# Designing a minibinder against a Pseudomonas HK97 gp10 family phage protein

Target sequence: MATERAEAHKQVLSALDAACEGYAMEAQATSTEYHEKALARAEAASSDPKKKFVPLVIMIRRKEPTSTTSLSIEILWARRFPMKQEGRIRLITSAIAKGKHNHYSRRSIGSGPAWFEELFPEYEPRLTARRSLIKANRQARQTLNKNHRANS

Starting binder: MTEEERREARAEFAEEQYQIMIELLEKLYESDDGGLSERDFKKLLKIIQSMRRKYRKIVKAEAKKEERRRR

A model of the two together, with the target as the first chain:
Amino acid sequence: MATERAEAHKQVLSALDAACEGYAMEAQATSTEYHEKALARAEAASSDPKKKFVPLVIMIRRKEPTSTTSLSIEILWARRFPMKQEGRIRLITSAIAKGKHNHYSRRSIGSGPAWFEELFPEYEPRLTARRSLIKANRQARQTLNKNHRANS
Amino acid sequence: MTEEERREARAEFAEEQYQIMIELLEKLYESDDGGLSERDFKKLLKIIQSMRRKYRKIVKAEAKKEERRRR
């Protein structure tokens, strides 16, 4: 009775987690596809080997759930730029603020290479679609978990 | 297996997963001890149905775009 309720609650949460992981996996596949195309464009745009990198990337950030937090998946655009660190030049990746919107505008990304003008409109809608599903998933989890927190 | 068949299989799998999720939610609601209010059940059901509809539209729209790009 109480154990059956606890198991049913756990099963619904598990199903929501599985769906969210699926959306994250699709976003990762999108990121890989974008990167392959972006790298080809970057390599074609410069003969300098040190400038053959992708300056704008898709980043998927994960935080596993805890007793007080839910699974968190973010799908972000990020800048990569060279920085000298301990005597070496390394590419640093820095997330671009999305704010409270479920999408980026081209303007919110800022400057980028000419080829990004073609790729951003191809890929951003695919990312926004998954952000929307993840947001709905989070809302469902939050509604379901209100009771769990109240029982402590 | 063709790309069309692969997309259809993905859509069918997703549809099945949403149906399982709804059935689990119904089981939780029927557990009959105030653990899930009627209000919260209806809210959750609405959210899950919305995710199902959204996913279906996304798969369909992206399939159309990919066909155009290929040709």
């Amino acid at each position: 009775m109480a154990t059956e309720r606890a198991e049913a609650h756990k099963q619904v949460l598990s199903a929501l987690d599985a769906a969210c992981e699926g959306y994250a996996m699709e976003a990762q596949a999108t990121s890989t596809e974008y990167h392959e195309k972006a790298l080809a464009r970057a390599e074609a745009a410069s003969s300098d080997p040190k400038k053959k990198f992708v300056p704008l990337v898709i980043m998927i950030r994960r935080k596993e759930p805890t007793s007080t937090t839910s699974l968190s998946i973010e799908i972000l655009w990020a800048r990569r730029f060279p920085m000298k660190q301990e005597g070496r030049i390394r590419l640093i990746t820095s997330a671009i603020a999305k704010g409270k919107h479920n999408h980026y505008s081209r303007r919110s990304i800022g400057s980028g290479p000419a080829w990004f003008e073609e790729l951003f409109p191809e890929y951003e809608p695919r990312l926004t679609a998954r952000r929307s599903l993840i947001k709905a998933n989070r809302q469902a989890r939050q509604t379901l978990n209100k009771n769990h927190r109240a029982n402590s | 297996m063709t790309e069309e068949e692969r997309r259809e299989a993905r859509a069918e799998f997703a549809e099945e997963q949403y149906q399982i999720m709804i059935e689990l939610l119904e089981k939780l609601y029927e557990s009959d001890d105030g653990g899930l209010s009627e209000r919260d059940f209806k809210k959750l059901l609405k959210i899950i149905q919305s995710m199902r509809r959204k996913y279906r539209k996304i798969v369909k729209a992206e399939a159309k775009k990919e066909e155009r790009r290929r040709r």

All structures and binding outcomes here are computational predictions, not measurements.

## Step 1

Problem: What does Y18F+M51F+I58M do to the starting binder?

Solution: The predicted effect is strongly negative, and the starting design remains the parent sequence. Originally, binder Y18 hydrogen-bonds to target Y23, M51 lies against target L133, A136 and N137, and I58 meets target A129 and L133. The variant cannot be placed reliably. A rigid ring may fit poorly where flexible methionine sat, but no substitution can be singled out.

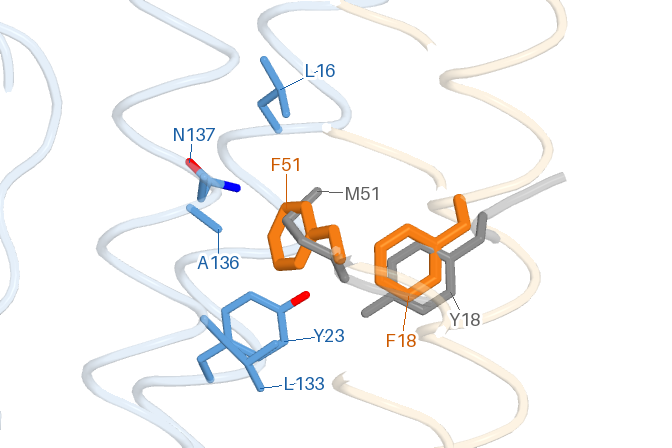
M51F and Y18F near target L16, Y23, L133, A136 and N137, with old side chains gray, new ones orange and target residues blue. Only one of the repeated predictions is pictured each time, with dashes for its possible hydrogen bonds; only those that persist from model to model count as bonds in the text.

## Step 2

Problem: How does E3K+G35T+I58T compare with the parent sequence?

Solution: It is predicted to be neutral and is not kept. Binder position 3 has no lasting target contact either way. In the loop, T35 trades glycine's backbone hydrogen bond to target N147 for contact with target R5. The smaller T58 still reaches target A129 but loses L133.

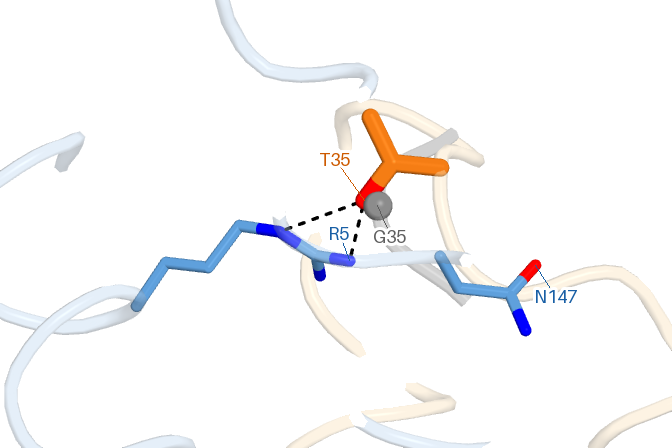
G35T with target R5 and N147.

## Step 3

Problem: What follows from L44V, in the binder's second helix?

Solution: Predicted affinity is higher, and this becomes the parent sequence. Leucine touches target A140 and T143, whereas valine touches T143 and L144. Binder L36 also gains target L144, and binder L24 gains target V12. The shorter side chain may let neighboring hydrophobic surfaces settle together.

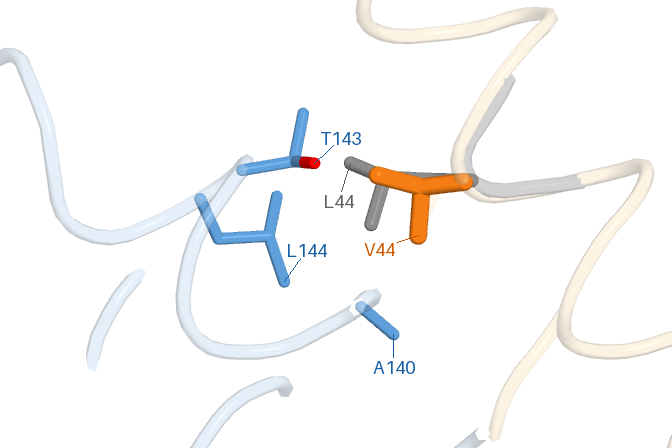
L44V with target A140, T143 and L144.

## Step 4

Problem: What happens with M21I+L36Y+D40A?

Solution: The combination is predicted to diminish binding, so it is dropped. Binder I21 keeps methionine's contacts with target A15 and L16, and Y36 adds target N147 to L144. Binder A40 touches target N147 but gives up aspartate's contact with T143 and salt bridge to K146. Losing that charge pair is a plausible cause, though it is not tested alone.

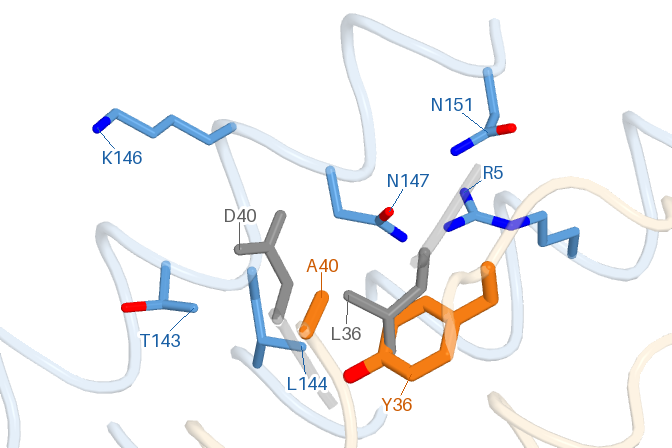
L36Y and D40A near target T143, L144, K146 and N147.

## Step 5

Problem: How does the binder respond to V44Y?

Solution: Predicted affinity is lower, and valine stays. Tyrosine retains target L144 but loses T143, and the binder shifts. In its first helix, F13 gains target A18 and G22, while L28 loses target H9 and V12. The ring is probably too bulky for this spot.

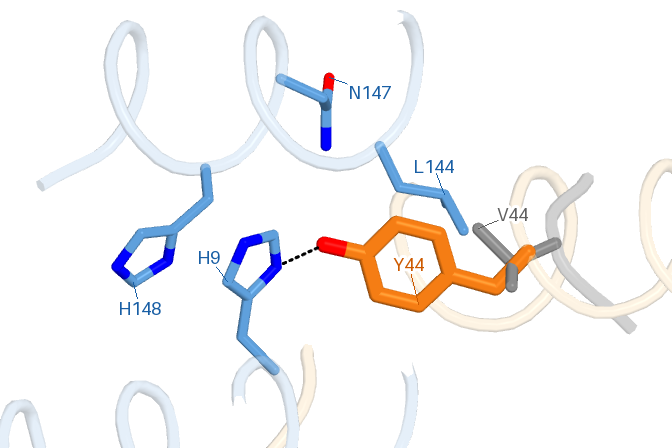
V44Y near target H9, L144, N147 and H148, with the old binder overlaid on the new pose.

## Step 6

Problem: Does S31A, late in the binder's first helix, make a difference?

Solution: Predicted binding hardly changes, and serine stays. Serine rests against target R5, while alanine only grazes E4 and R5. Binder D33 also loses close contact with that arginine. The serine hydroxyl seems to contribute little.

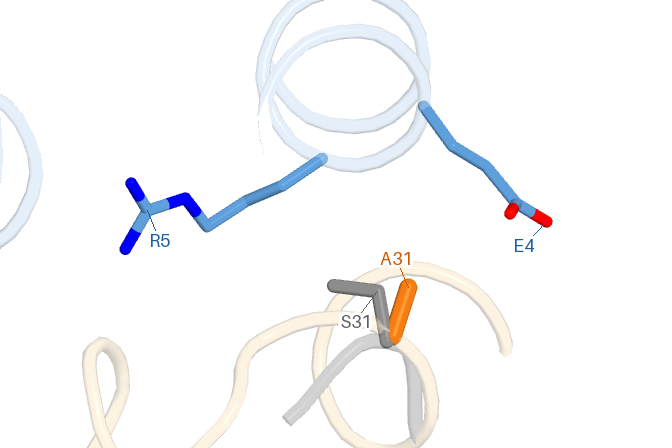
S31A with target E4 and R5.

## Step 7

Problem: What does D32G do in the binder's loop?

Solution: The predicted effect is neutral, so the parent sequence stands. Aspartate has no stable partner on the target, and glycine merely brushes target R5. Removing this charge evidently breaks no important interaction.

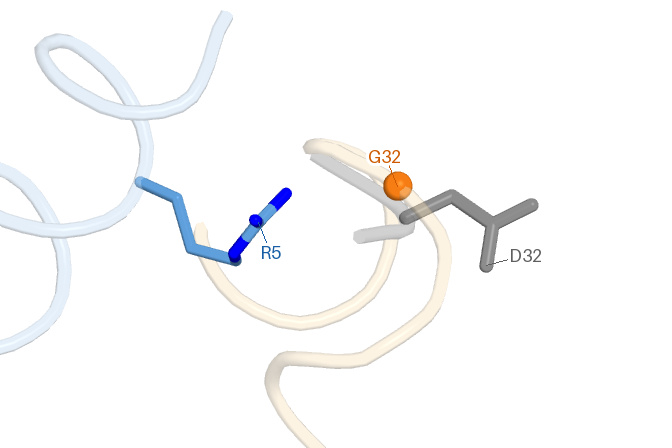
D32G with target R5.

## Step 8

Problem: How does A14Q+L24G+L28E, all in the first helix, fare?

Solution: It is predicted to boost binding and becomes the parent sequence. Where alanine had no steady contact, binder Q14 lies against target A19 and Y23, hydrogen-bonding to the former's backbone and to the tyrosine. G24 largely gives up leucine's contacts with target Q11 and V12. E28 leaves target A8 and V12, touches R5 and hydrogen-bonds to H9. Binder F13 and Q17 also gain target A18. New polar contacts may outweigh the lost hydrophobic ones, but the three substitutions share the credit.

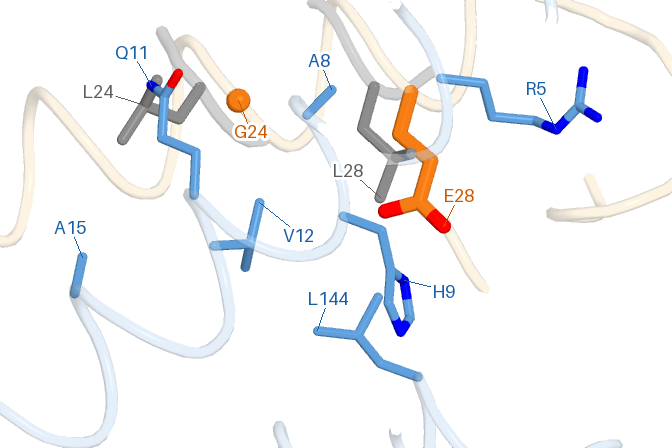
L28E and L24G near target R5, A8, H9, Q11 and V12.

## Step 9

Problem: What comes of R10M+I20L+S31A?

Solution: Predicted affinity is similar, and the set is not adopted. Binder M10 keeps arginine's contact with target E26 and adds G22. L20 retains the backbone hydrogen bond to target Q11 but loses A15, while A31 touches target R5 as serine does. Binder Q14 loses its hydrogen bond to target Y23, with no evident net cost.

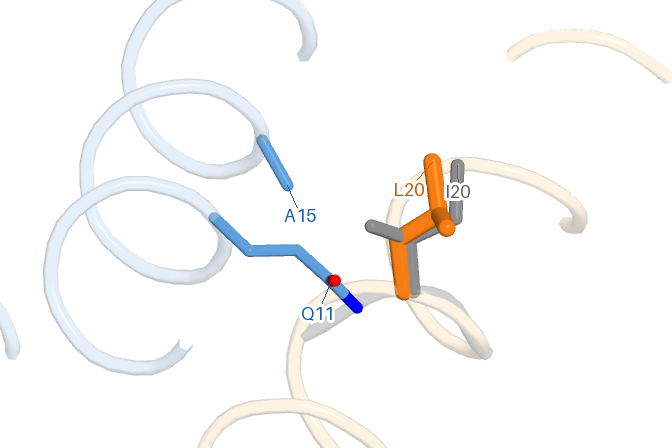
I20L with target Q11 and A15.

## Step 10

Problem: What is the effect of Q17V?

Solution: The substitution is predicted to be neutral and is left behind. Binder V17 adds target A15 to glutamine's partners, A18 and A19, and alanines suit a nonpolar neighbor. However, binder I20 loses target A15 and the bond from binder Q14 to target Y23 disappears, perhaps offsetting any gain.

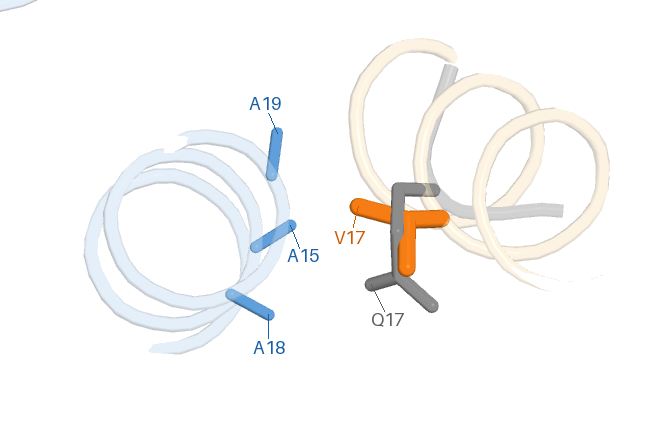
Q17V with target A15, A18 and A19.

## Step 11

Problem: Where does K27R+E28T+K54E lead?

Solution: Predicted binding stays about level, so the parent sequence is retained. Binder R27 contacts target A8 and hydrogen-bonds to Q11, both of which lysine only skims. T28 loses target R5 and bonds to the backbone of H9. E54 keeps target L133 but loses lysine's hydrogen bond to S132. Gains and losses may cancel.

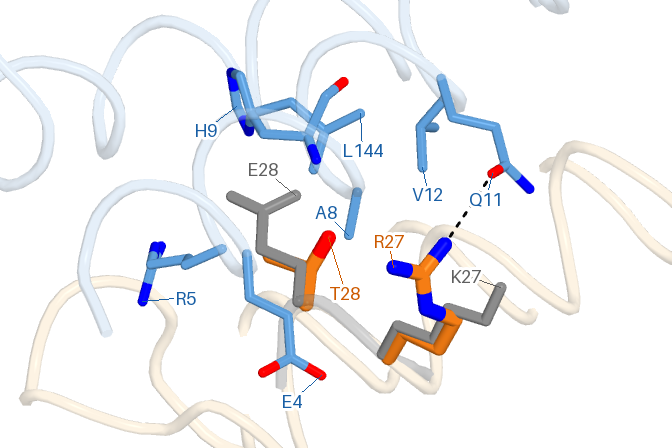
E28T and K27R near target R5, A8, H9 and Q11.

## Step 12

Problem: How does Y55W play out in the second helix?

Solution: The predicted effect is negligible, and tyrosine stays. Tryptophan still lies against target Y23 and E26, but loses L133 and the hydrogen bond to E26. Binder R10 now forms a salt bridge with that glutamate, which may compensate.

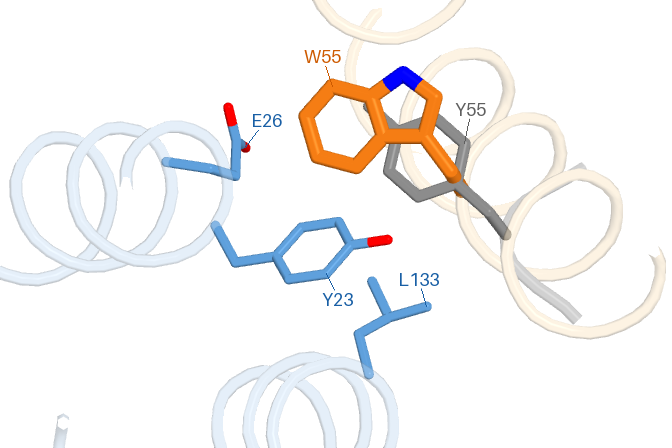
Y55W with target Y23, E26 and L133.

## Step 13

Problem: What does the loop substitution D33V bring?

Solution: Predicted affinity is essentially unchanged, and the variant is set aside. Binder D33 forms a salt bridge with target R5, whereas valine has no lasting contact. Binder L36 picks up target N147. The bridge seems dispensable, possibly because water competes for charges at the interface's edge.

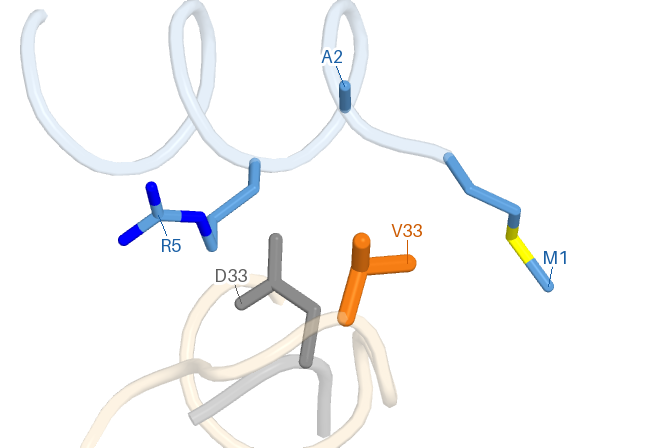
D33V with target M1, A2 and R5.

## Step 14

Problem: How does V44I compare?

Solution: It is predicted to be neutral, so valine remains. Isoleucine touches the same target residues, T143 and L144. Both side chains branch at the beta carbon, unlike leucine and tyrosine, which suggests that shape matters here as well as size.

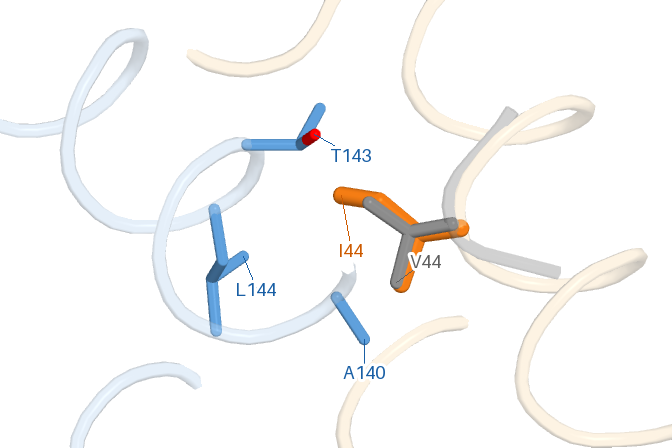
V44I with target A140, T143 and L144.

## Step 15

Problem: What results from I58L?

Solution: Predicted binding is comparable, and the parent sequence holds. Binder L58 keeps target A129 and exchanges L133 for R130, while binder Q14 loses its bond to target Y23. As with threonine in step 2, this position apparently manages without target L133.

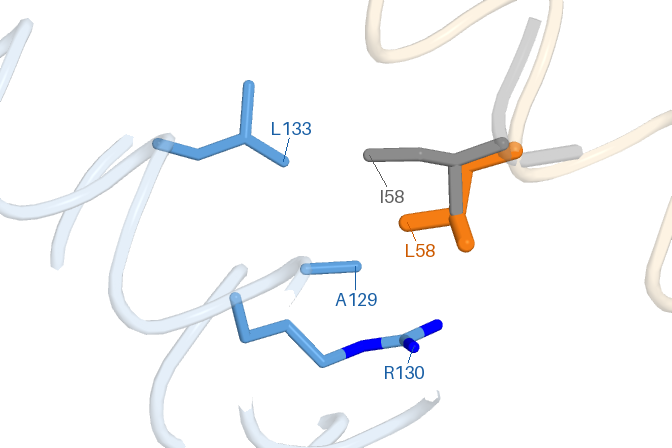
I58L with target A129, R130 and L133.

## Step 16

Problem: What does Q14W do?

Solution: The substitution is predicted to be deleterious and is discarded. Tryptophan covers target A19, G22 and Y23 and hydrogen-bonds to E26, but loses both of glutamine's hydrogen bonds. Binder F13 and Q17 lose target A18, and binder R10 loses target E26. Since the Y23 bond also vanishes in neutral variants, the lost backbone bond or the ring's bulk is the likelier cause.

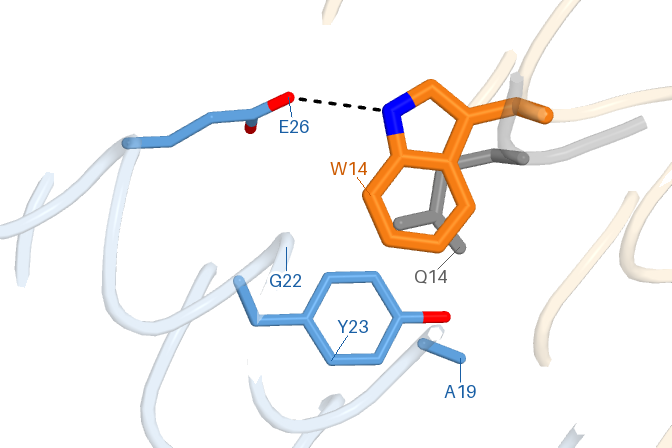
Q14W with target A19, G22, Y23 and E26.

## Step 17

Problem: What is the outcome of Y18F+I20D+E28D?

Solution: The predicted effect is neutral, and the set is not carried forward. Lacking a hydroxyl, binder F18 cannot hydrogen-bond to target Y23. D20 keeps the backbone bond to target Q11 but loses isoleucine's close contacts with Q11 and A15. D28 leaves target H9 and takes over binder D33's salt bridge to target R5. Tolerance of Y18F here hints that M51F or I58M drove the result of step 1, although the parent sequences differ.

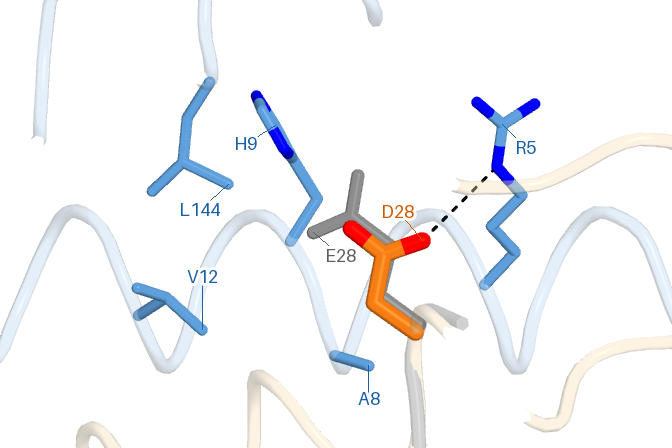
E28D near target R5, A8, H9 and V12.

## What this target wants from a binder

The best design comes from step 8 and carries A14Q+L24G+L28E+L44V, with higher predicted affinity than the start.

Final binder: MTEEERREARAEFQEEQYQIMIEGLEKEYESDDGGLSERDFKKVLKIIQSMRRKYRKIVKAEAKKEERRRR

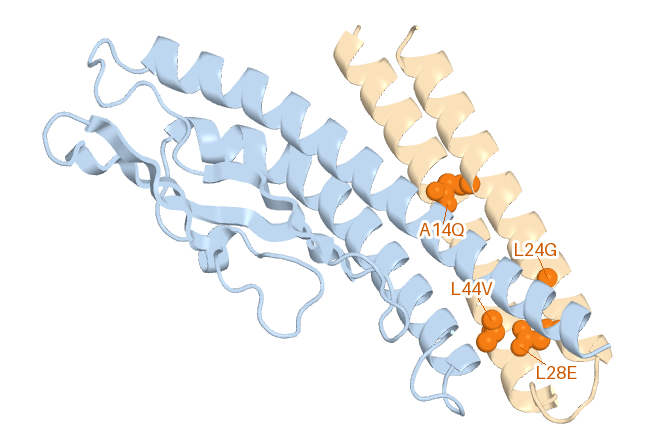
The final complex, with the target pale blue, the binder pale orange and side chains changed from the start as orange spheres.

The predictions favor a largely hydrophobic second helix, with binder V44, I47, M51 and I58 lining the target helix from A129 to L144. Position 44 has the clearest preference, for a compact, beta-branched side chain. Position 55 accepts tyrosine or tryptophan against target Y23 and E26.

On the first helix, the models favor glutamine at 14, bonded to the backbone of target A19, in combination with G24 and E28. Binder M21 supplies nonpolar contact with target A15 and L16, and position 28 tolerates several polar residues near target R5 and H9. Binder D40, paired with target K146, is prudent to keep, while the charges at 32 and 33 appear optional.

The predictions argue against large aromatic rings at 14 and 44, and against combining Y18F+M51F+I58M or M21I+L36Y+D40A.